Engineer: The target is an XRE family transcriptional regulator from Bacillota, possibly one domain of it: MISYKPFQKLLIDRDIKKQELLKLTGISSATMAKLNTNEYVSLEVIDKICSVLNCQPGDLLEHIPEQNDR

The starting design is an antibody Fv: VH: QVQLVESGGGLVKPGGSLRLSCAASGFTFKYYQMTWIRQAPGQGLEWVSYIFPFAGVAYYADSVKGRFTISRDNAKNSLFLQMNSLRVEDTAVYYCARGGFGPFGLVWGQGTTVTVSS VL: DIQMTQSPSSLSASVGDRVTITCRASQSVSKYLNWYQQKPGKAPKLLIYAADNLASGVPSRFSGSGSGTDFTLTISSLQPEDFATYYCQQHKNLSTLTFGQGTRLEIK

In silico complex, binder last:
């Protein structure tokens, strides 16, 4: 699965509210909801966030291997 | 390779206006945040304004809010600073820079001189 | 607002000396701090970004360190071309960029 926890931490670290990020990137609140719930988003969304935050895709997301030991 | 060339500086009386321009080349302008910084004679560096790509959201230093307007034309790879109601304390070299918010620092132009004097 | 205070304001040193310049933020800026060099009549040039990363083309005698509120720029062996004014700059928050007041490095 893909986790956007790094993205959430970056917003907190930079003191950026999610509504400010929506204004800066032009992404929709529906797209933000997907980021909040670790749903898939387009690479275009990732590209816009990286351009606004001046960072790399690896700063926004991480791959979490699935665990099936339950 | 990155080039930023400022123009539009000059001598102007208090209360007057000037429009600064910055011609950019050597990078894909429309993806970058762009910044104006100024330096008064014999003084340090002072941030003036920056503008984000895409929606074009802009931020200003308190000292220039309401008087200065930053804008960009991505088709012409150009950054602008409209300066109205100029004051003597706005006298400075004005630098165009690529970057602003983010970890990678500023890449600076050569500057253009604005002198506000009676 | 995040205020940046550099120490010292000016410094005299000889070629070959080890030089340190400090920058203190009024609140944590994490590692969102850059260092610039400016020679008289010239635009500033990026030396260090993100506290400790050397910019492209910058000699290895320059280094940066620190996180949070206290940062240091070090020149391990001063060269004639290093006599300049040095600025730190924070970029932690969206609403402002703040520069330190500068440190002028002069020949002794």
């Amino acid at each position: 699965m893909i986790s956007y926890k790094p993205f959430q931490k970056l917003l907190i670290d930079r003191d950026i509210k999610k509504q400010e990020l929506l204004k800066l990137t032009g992404i929709s609140s529906a797209t933000m909801a997907k980021l909040n719930t670790n749903e898939y988003v387009s690479l275009e969304v990732i590209d816009k966030i990286c351009s606004v935050l001046n960072c790399q895709p690896g700063d926004l997301l991480e791959h979490i291997p699935e665990q099936n030991d339950r | 390779q990155v080039q930023l060339v400022e123009s539009g500086g000059g001598l102007v009386k208090p209360g007057g206006s000037l429009r600064l321009s910055c011609a950019a080349s050597g990078f894909t302008f429309k993806y970058y945040q762009m910044t104006w910084i100024r330096q008064a004679p014999g003084q340090g560096l002072e941030w003036v304004s920056y503008i984000f790509p895409f929606a074009g959201v802009a931020y200003y230093a308190d000292s220039v809010k309401g008087r200065f307007t930053i804008s960009r034309d991505n088709a012409k790879n150009s950054l602008f600073l409209q300066m109205n109601s100029l004051r003597v304390e706005d006298t400075a070299v004005y630098y165009c820079a690529r970057g602003g918010f983010g970890p990678f620092g500023l890449v600076w132009g050569q500057g253009t001189t604005v002198t506000v004097s009676s | 607002d995040i205020q940046m205070t550099q120490s010292p304001s000016s410094l005299s040193a000889s070629v070959g000396d080890r030089v340190t310049i400090t920058c203190r933020a009024s609140q944590s800026v994490s590692k969102y701090l850059n260092w610039y060099q400016q020679k008289p009549g010239k635009a500033p040039k990026l030396l260090i970004y993100a506290a400790d990363n050397l910019a492209s083309g910058v000699p290895s005698r320059f280094s940066g360190s620190g996180s949070g509120t206290d940062f240091t720029l070090t020149i391990s062996s001063l060269q004639p071309e290093d006599f300049a004014t040095y600025y730190c700059q924070q970029h932690k928050n969206l609403s402002t960029l703040t520069f330190g007041q500068g440190t002028r490095l002069e020949i002794k």

How does it sit?

Analyst: Every structure and binding outcome here is computed rather than measured. Numbering is sequential along each chain; H: and L: mark the heavy and light chains, and unprefixed residues are the target's.

In CDR-H2, H:Phe52 rests on Leu24 and Val52, H:Phe54 on Lys48, Ser51 and Val52, and H:Val57 on Lys23 and Leu24, all in target helices. H:Gln33 hydrogen-bonds to the Val52 backbone. In CDR-H3, H:Phe101 meets Arg14, Ile16 and Leu53, while H:Pro103 and H:Phe104 lie against the loop residue Asn54. L:Tyr32 hydrogen-bonds to Asp13, L:His91 and L:Lys92 do so to Arg14, and L:Leu94 covers Ile16, Glu20 and Leu24.

Engineer: Were the binder to carry H:F52R, how would it fare against the target?

Analyst: Likely far worse than the starting design, which remains the parent. The phenylalanine covers Leu24 and Val52, whereas the arginine cannot be placed with confidence. A charged group is presumably a poor match for those hydrocarbon side chains.

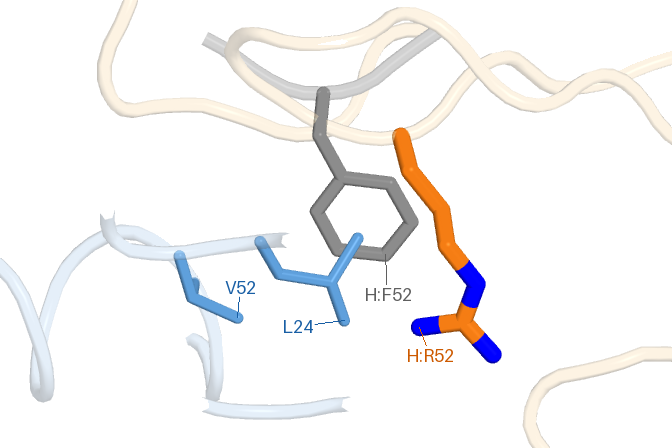
H:F52R beside Leu24 and Val52, with the old side chain gray, the new one orange and the target's residues blue. Dashes in these pictures mark polar contacts in a single prediction; the text goes by what most predictions agree on, which may be fewer bonds.

Engineer: Would H:P103G tighten or loosen the grip?

Analyst: Tighten it, by prediction, so this candidate becomes the parent. Proline leans on Asn54, while glycine makes a backbone-to-backbone hydrogen bond with it. Proline restricts the backbone and has no amide hydrogen, so removing it may let CDR-H3 settle more comfortably.

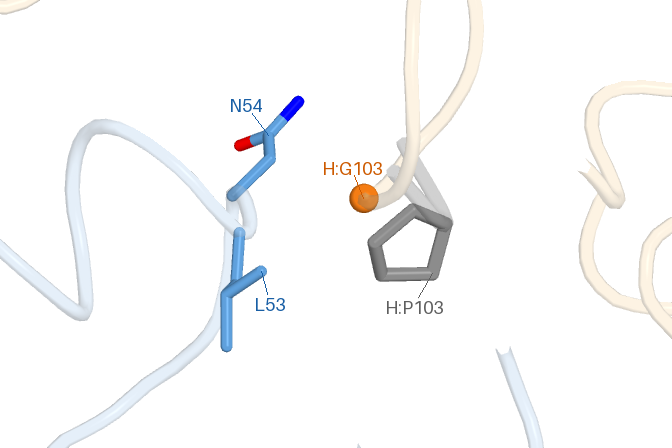
H:P103G with the target's Leu53 and Asn54.

Engineer: Does binding get worse or better with H:F52H?

Analyst: Worse, most likely. Histidine keeps the phenylalanine's contact with Leu24 but loses Val52. Its ring is smaller and more polar, and seems unable to span this hydrophobic patch.

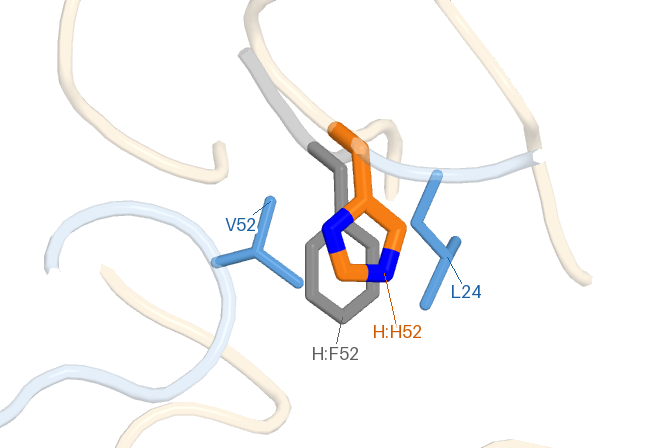
H:F52H near Leu24 and Val52 of the target.

Engineer: How would a candidate with H:A55M fare?

Analyst: Likely better than the parent, and it is carried forward. The alanine in CDR-H2 only grazes Lys23 and Leu24. Methionine lies against both and reaches Gly26 in the adjoining loop. A long, flexible, nonpolar side chain appears to fill space that alanine leaves open.

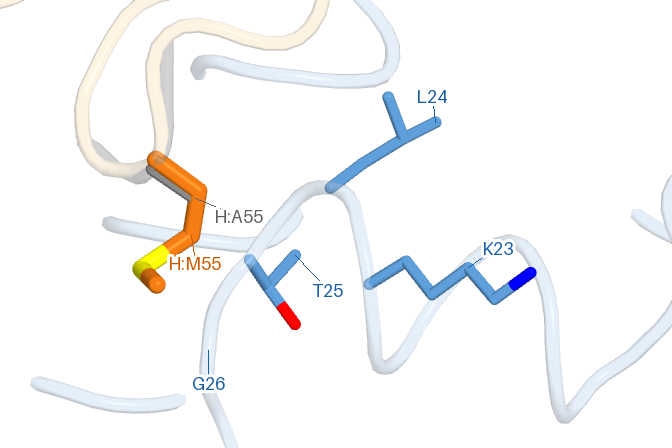
H:A55M alongside Lys23, Leu24, Thr25 and Gly26.

Engineer: Would H:P53R loosen the hold or tighten it?

Analyst: It is predicted to loosen it greatly. This CDR-H2 proline just brushes Leu24 and Ser51, whereas arginine presses against Ser51 and hydrogen-bonds to it. H:Phe54 gains contact with Thr25 and H:Val57 with Lys23, but H:Met55 leaves Leu24 and L:His91 loses a hydrogen bond to Arg14. The proline may matter more for shaping its loop than for what it touches.

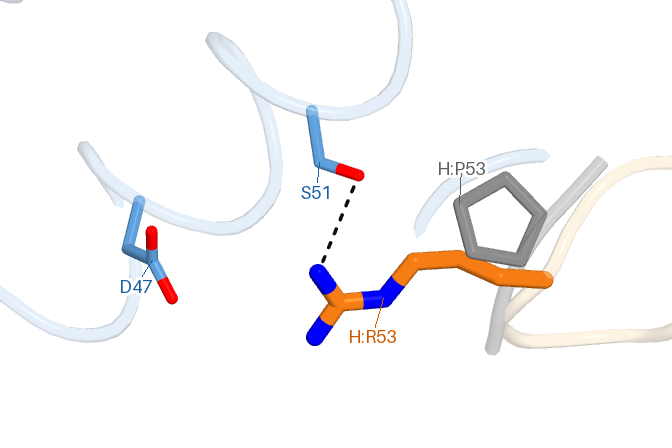
H:P53R with the target's Asp47 and Ser51.

Engineer: Is binding better or worse with H:Y31K?

Analyst: Most likely neither, so the parent stays. The tyrosine in CDR-H1 skims Asp47 and Ser51, and lysine forms a salt bridge with Asp47. At the rim of an interface, such a pairing may only repay the cost of displacing water from the charges.

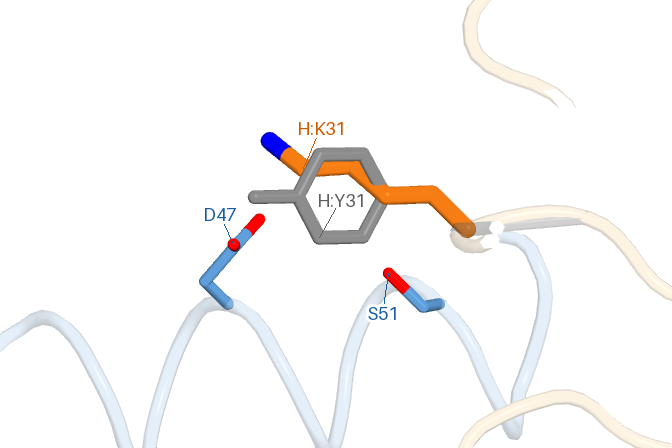
H:Y31K near the target's Asp47 and Ser51.

Engineer: Suppose the binder carries H:P53L/L:K92T. How does it compare?

Analyst: Likely far worse than the parent. Leucine sits against Ser51 and Val52, closer to the target than proline. In CDR-L3, threonine loses the lysine's backbone hydrogen bond to Arg14 and hardly reaches that residue. H:Phe104 gains contact with Asn54 and Cys55, but H:Met55 comes off Leu24, and the hydrogen bonds from H:Tyr59 to Glu20 and H:Gly103 to Asn54 disappear. The blame cannot be divided between the substitutions.

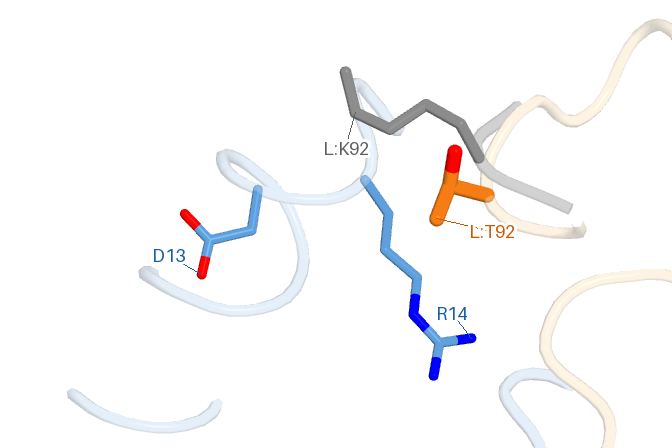
L:K92T with the target's Asp13 and Arg14.

Engineer: Would H:F52L tighten or loosen the grip?

Analyst: Loosen it, in the prediction. Like histidine, leucine keeps Leu24 and gives up Val52. H:Tyr31, H:Gln33 and H:Pro53 make new contacts with Ser51, while H:Tyr59 and L:His91 lose hydrogen bonds to Glu20 and Arg14. Being hydrophobic is apparently not enough here; the breadth of the phenyl ring seems to count too.

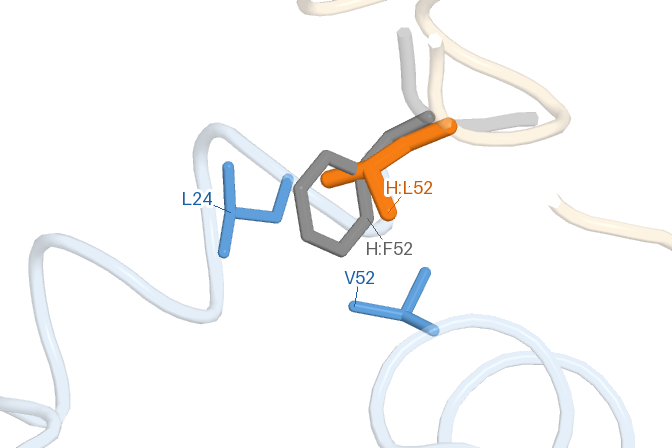
H:F52L beside the target's Leu24 and Val52.

Engineer: Does H:Q33N make binding worse or better?

Analyst: Neither, most likely, and it is not kept. Both glutamine and asparagine hydrogen-bond from CDR-H1 to the Val52 backbone. The shorter side chain offers the same amide group and still reaches.

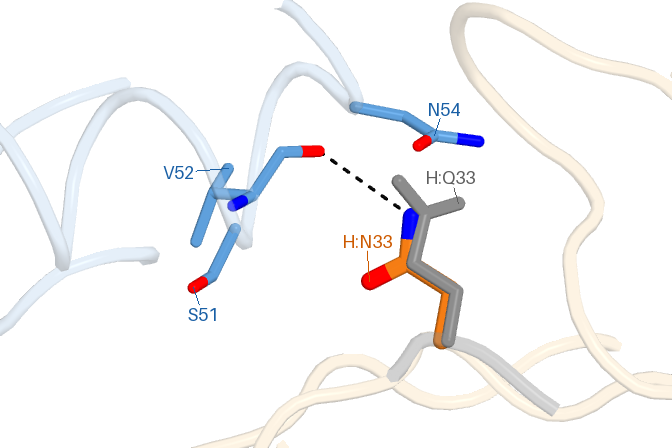
H:Q33N with Ser51, Val52 and Asn54 of the target.

Engineer: How would H:P53A fare against the parent?

Analyst: Likely worse. Proline lightly touches Leu24 and Ser51, alanine only Leu24, and H:Phe104 gains contact with Asn54. Those small shifts do not explain the drop. Since even a small replacement suffers, I suspect the loop depends on proline's constrained backbone.

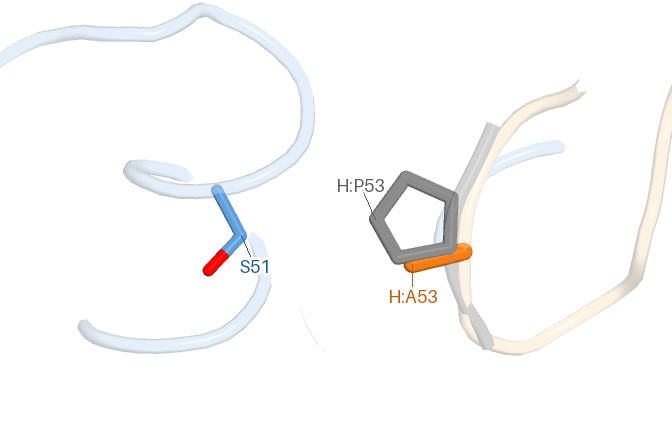
H:P53A near the target's Ser51.

Engineer: Would H:F54V/H:F101S tighten the hold or loosen it?

Analyst: It is expected to tighten it, and the pair joins the parent. Valine keeps the phenylalanine's contacts with Lys48 and Val52 and trades Ser51 for Thr25. In CDR-H3, serine gives up Ile16 and Leu53 and only grazes Arg14. L:His91 also loses a hydrogen bond to Arg14.

Meanwhile H:Pro53 settles on Ser51, H:Met55 on Thr25 and H:Val57 on Lys23. Shedding bulk may let CDR-H2 sit closer, though neither substitution can take the credit alone.

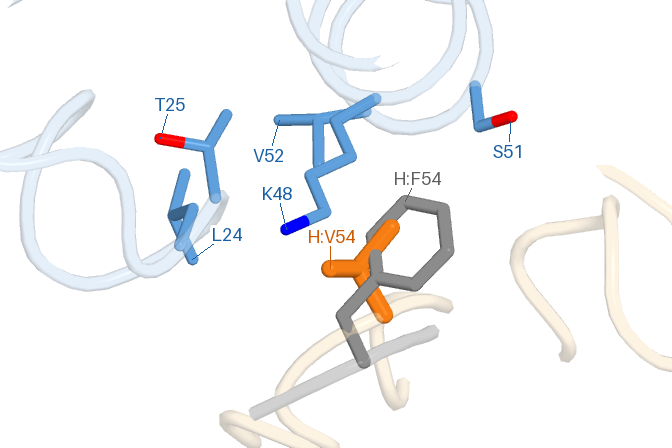
H:F54V among Leu24, Thr25, Lys48, Ser51 and Val52.

Engineer: Does binding get better or worse with H:V54Y?

Analyst: Worse, most likely. Tyrosine keeps Lys48 and hydrogen-bonds to Ser51, but abandons Thr25 and Val52. H:Pro53 comes off Ser51 and H:Met55 off Thr25, although H:Gly103 and H:Phe104 add backbone hydrogen bonds to Asn54. A large ring here seems to undo the close fit of CDR-H2.

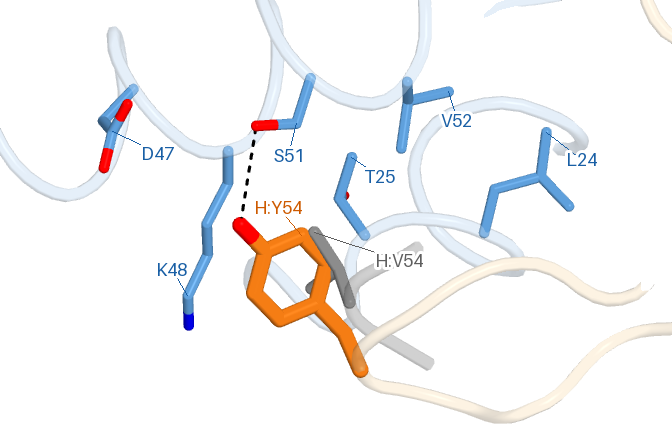
H:V54Y with Leu24, Thr25, Asp47, Lys48, Ser51 and Val52.

Engineer: Were the binder to carry H:M55W, how would it do?

Analyst: Likely far worse than the parent. Methionine now lies across Leu24, Thr25 and Gly26, and tryptophan retains only Gly26. Its broad, rigid ring probably cannot follow the end of the helix as methionine does.

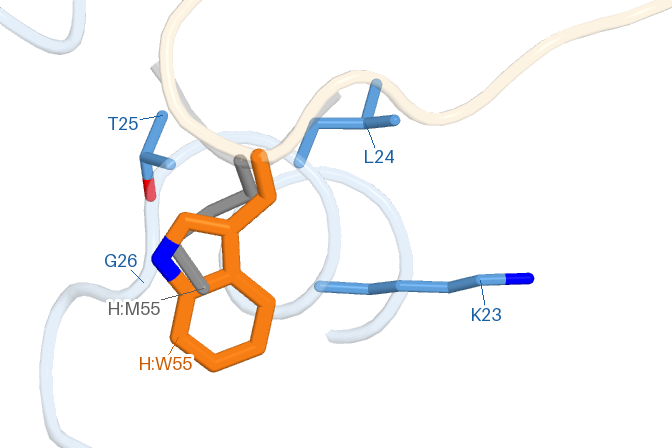
H:M55W near Lys23, Leu24, Thr25 and Gly26.

Engineer: Would H:P53W loosen or tighten the grip?

Analyst: Loosen it greatly, by prediction. Proline rests on Ser51; tryptophan hydrogen-bonds to it and also reaches Lys48. H:Gln33 gains a hydrogen bond to the Ser51 backbone, and H:Ser101 and H:Gly103 gain them to Asn54. Yet H:Met55 loses Leu24 and Thr25, and L:Tyr32 its bond to Asp13. As with arginine, new polar contacts seem a poor trade for dislodging the methionine.

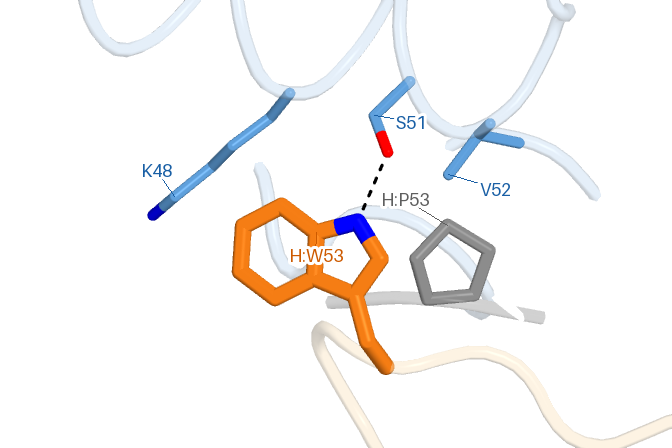
H:P53W with the target's Lys48, Ser51 and Val52.

Engineer: Is binding worse or better with H:Y31S?

Analyst: Most likely neither, so tyrosine stays. It only skims Asp47 and Ser51, and serine keeps a faint touch on Ser51. The ring apparently contributes little at this edge.

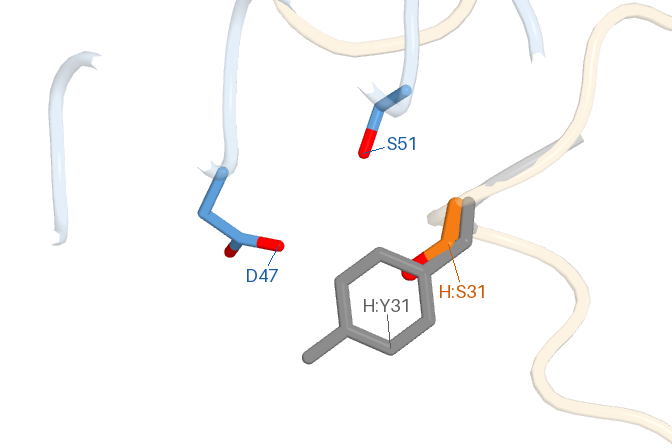
H:Y31S beside the target's Asp47 and Ser51.

Engineer: How would H:Y31K/H:G103S fare?

Analyst: Likely on par with the parent, which stands. Lysine again turns a glancing contact into a salt bridge with Asp47. Serine loses glycine's backbone hydrogen bond to Asn54 and scarcely touches it. From this candidate alone, the changes could be cancelling or could both be neutral.

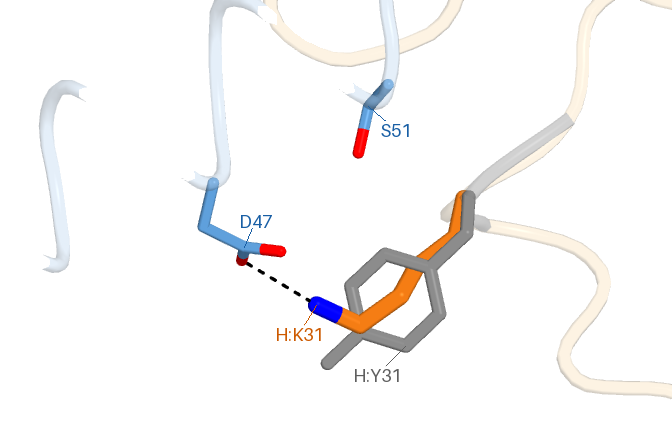
H:Y31K with Asp47 and Ser51 of the target.

Engineer: Would H:G103S by itself tighten or loosen the hold?

Analyst: Neither, likely, and glycine is retained. The hydrogen bond to Asn54 again gives way to a faint contact, which suggests both substitutions in that pair are neutral. It also suggests that the earlier gain here owes more to removing proline than to that bond.

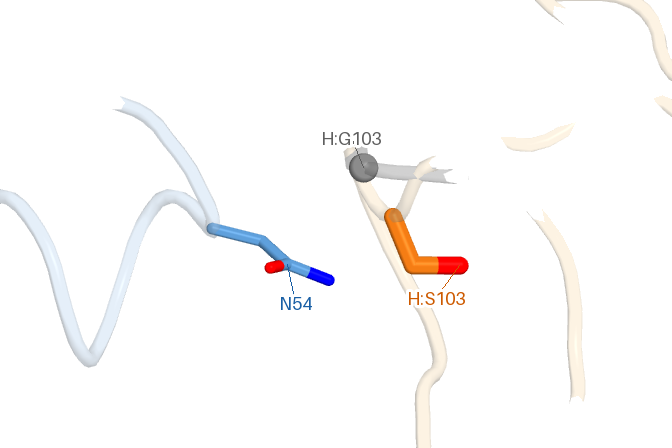
H:G103S near the target's Asn54.

Engineer: Which design comes out best?

Analyst: The one carrying H:F54V/H:A55M/H:F101S/H:P103G. It is predicted to bind far better than the start, with moderate confidence in the modelled interface. Its sequence is: VH: QVQLVESGGGLVKPGGSLRLSCAASGFTFKYYQMTWIRQAPGQGLEWVSYIFPVMGVAYYADSVKGRFTISRDNAKNSLFLQMNSLRVEDTAVYYCARGGSGGFGLVWGQGTTVTVSS VL: DIQMTQSPSSLSASVGDRVTITCRASQSVSKYLNWYQQKPGKAPKLLIYAADNLASGVPSRFSGSGSGTDFTLTISSLQPEDFATYYCQQHKNLSTLTFGQGTRLEIK

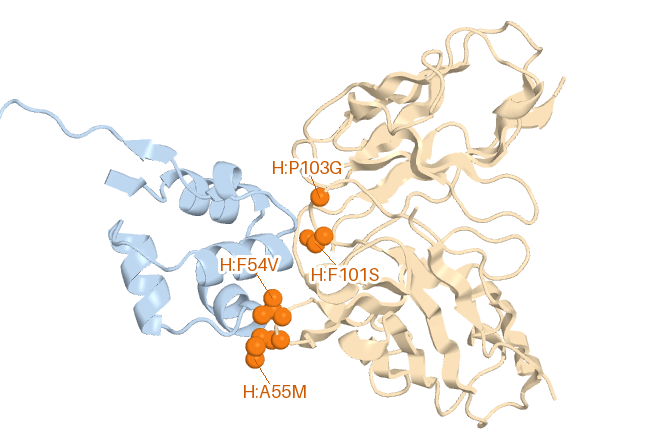
The final complex, with the target pale blue, the binder pale orange and the side chains that differ from the start as orange spheres.

Engineer: So what does this target want from a binder?

Analyst: The predictions favor a close, largely nonpolar fit of CDR-H2 over Leu24, Thr25 and Val52. That means a phenyl ring at H:52 spanning Leu24 and Val52, proline at H:53, compact valine rather than tyrosine at H:54, and flexible methionine at H:55, with H:Val57 alongside. The valine arrives together with a small serine at H:101, and a small residue other than proline suits H:103, by Asn54.

Around that core, H:Tyr59 hydrogen-bonds to Glu20, L:Tyr32 to Asp13 and the L:Lys92 backbone to Arg14, while L:Leu94 covers Ile16, Glu20, Leu24 and Leu53. H:31 tolerates tyrosine, lysine or serine, and H:33 either amide.

The predictions argue against charged or smaller side chains at H:52, replacing H:Pro53, and bulky rings at H:54 or H:55. They also discourage chasing polar contacts at the rim: a salt bridge to Asp47 brings no expected gain, and hydrogen bonds to Ser51 do not make up for disturbing the nonpolar core.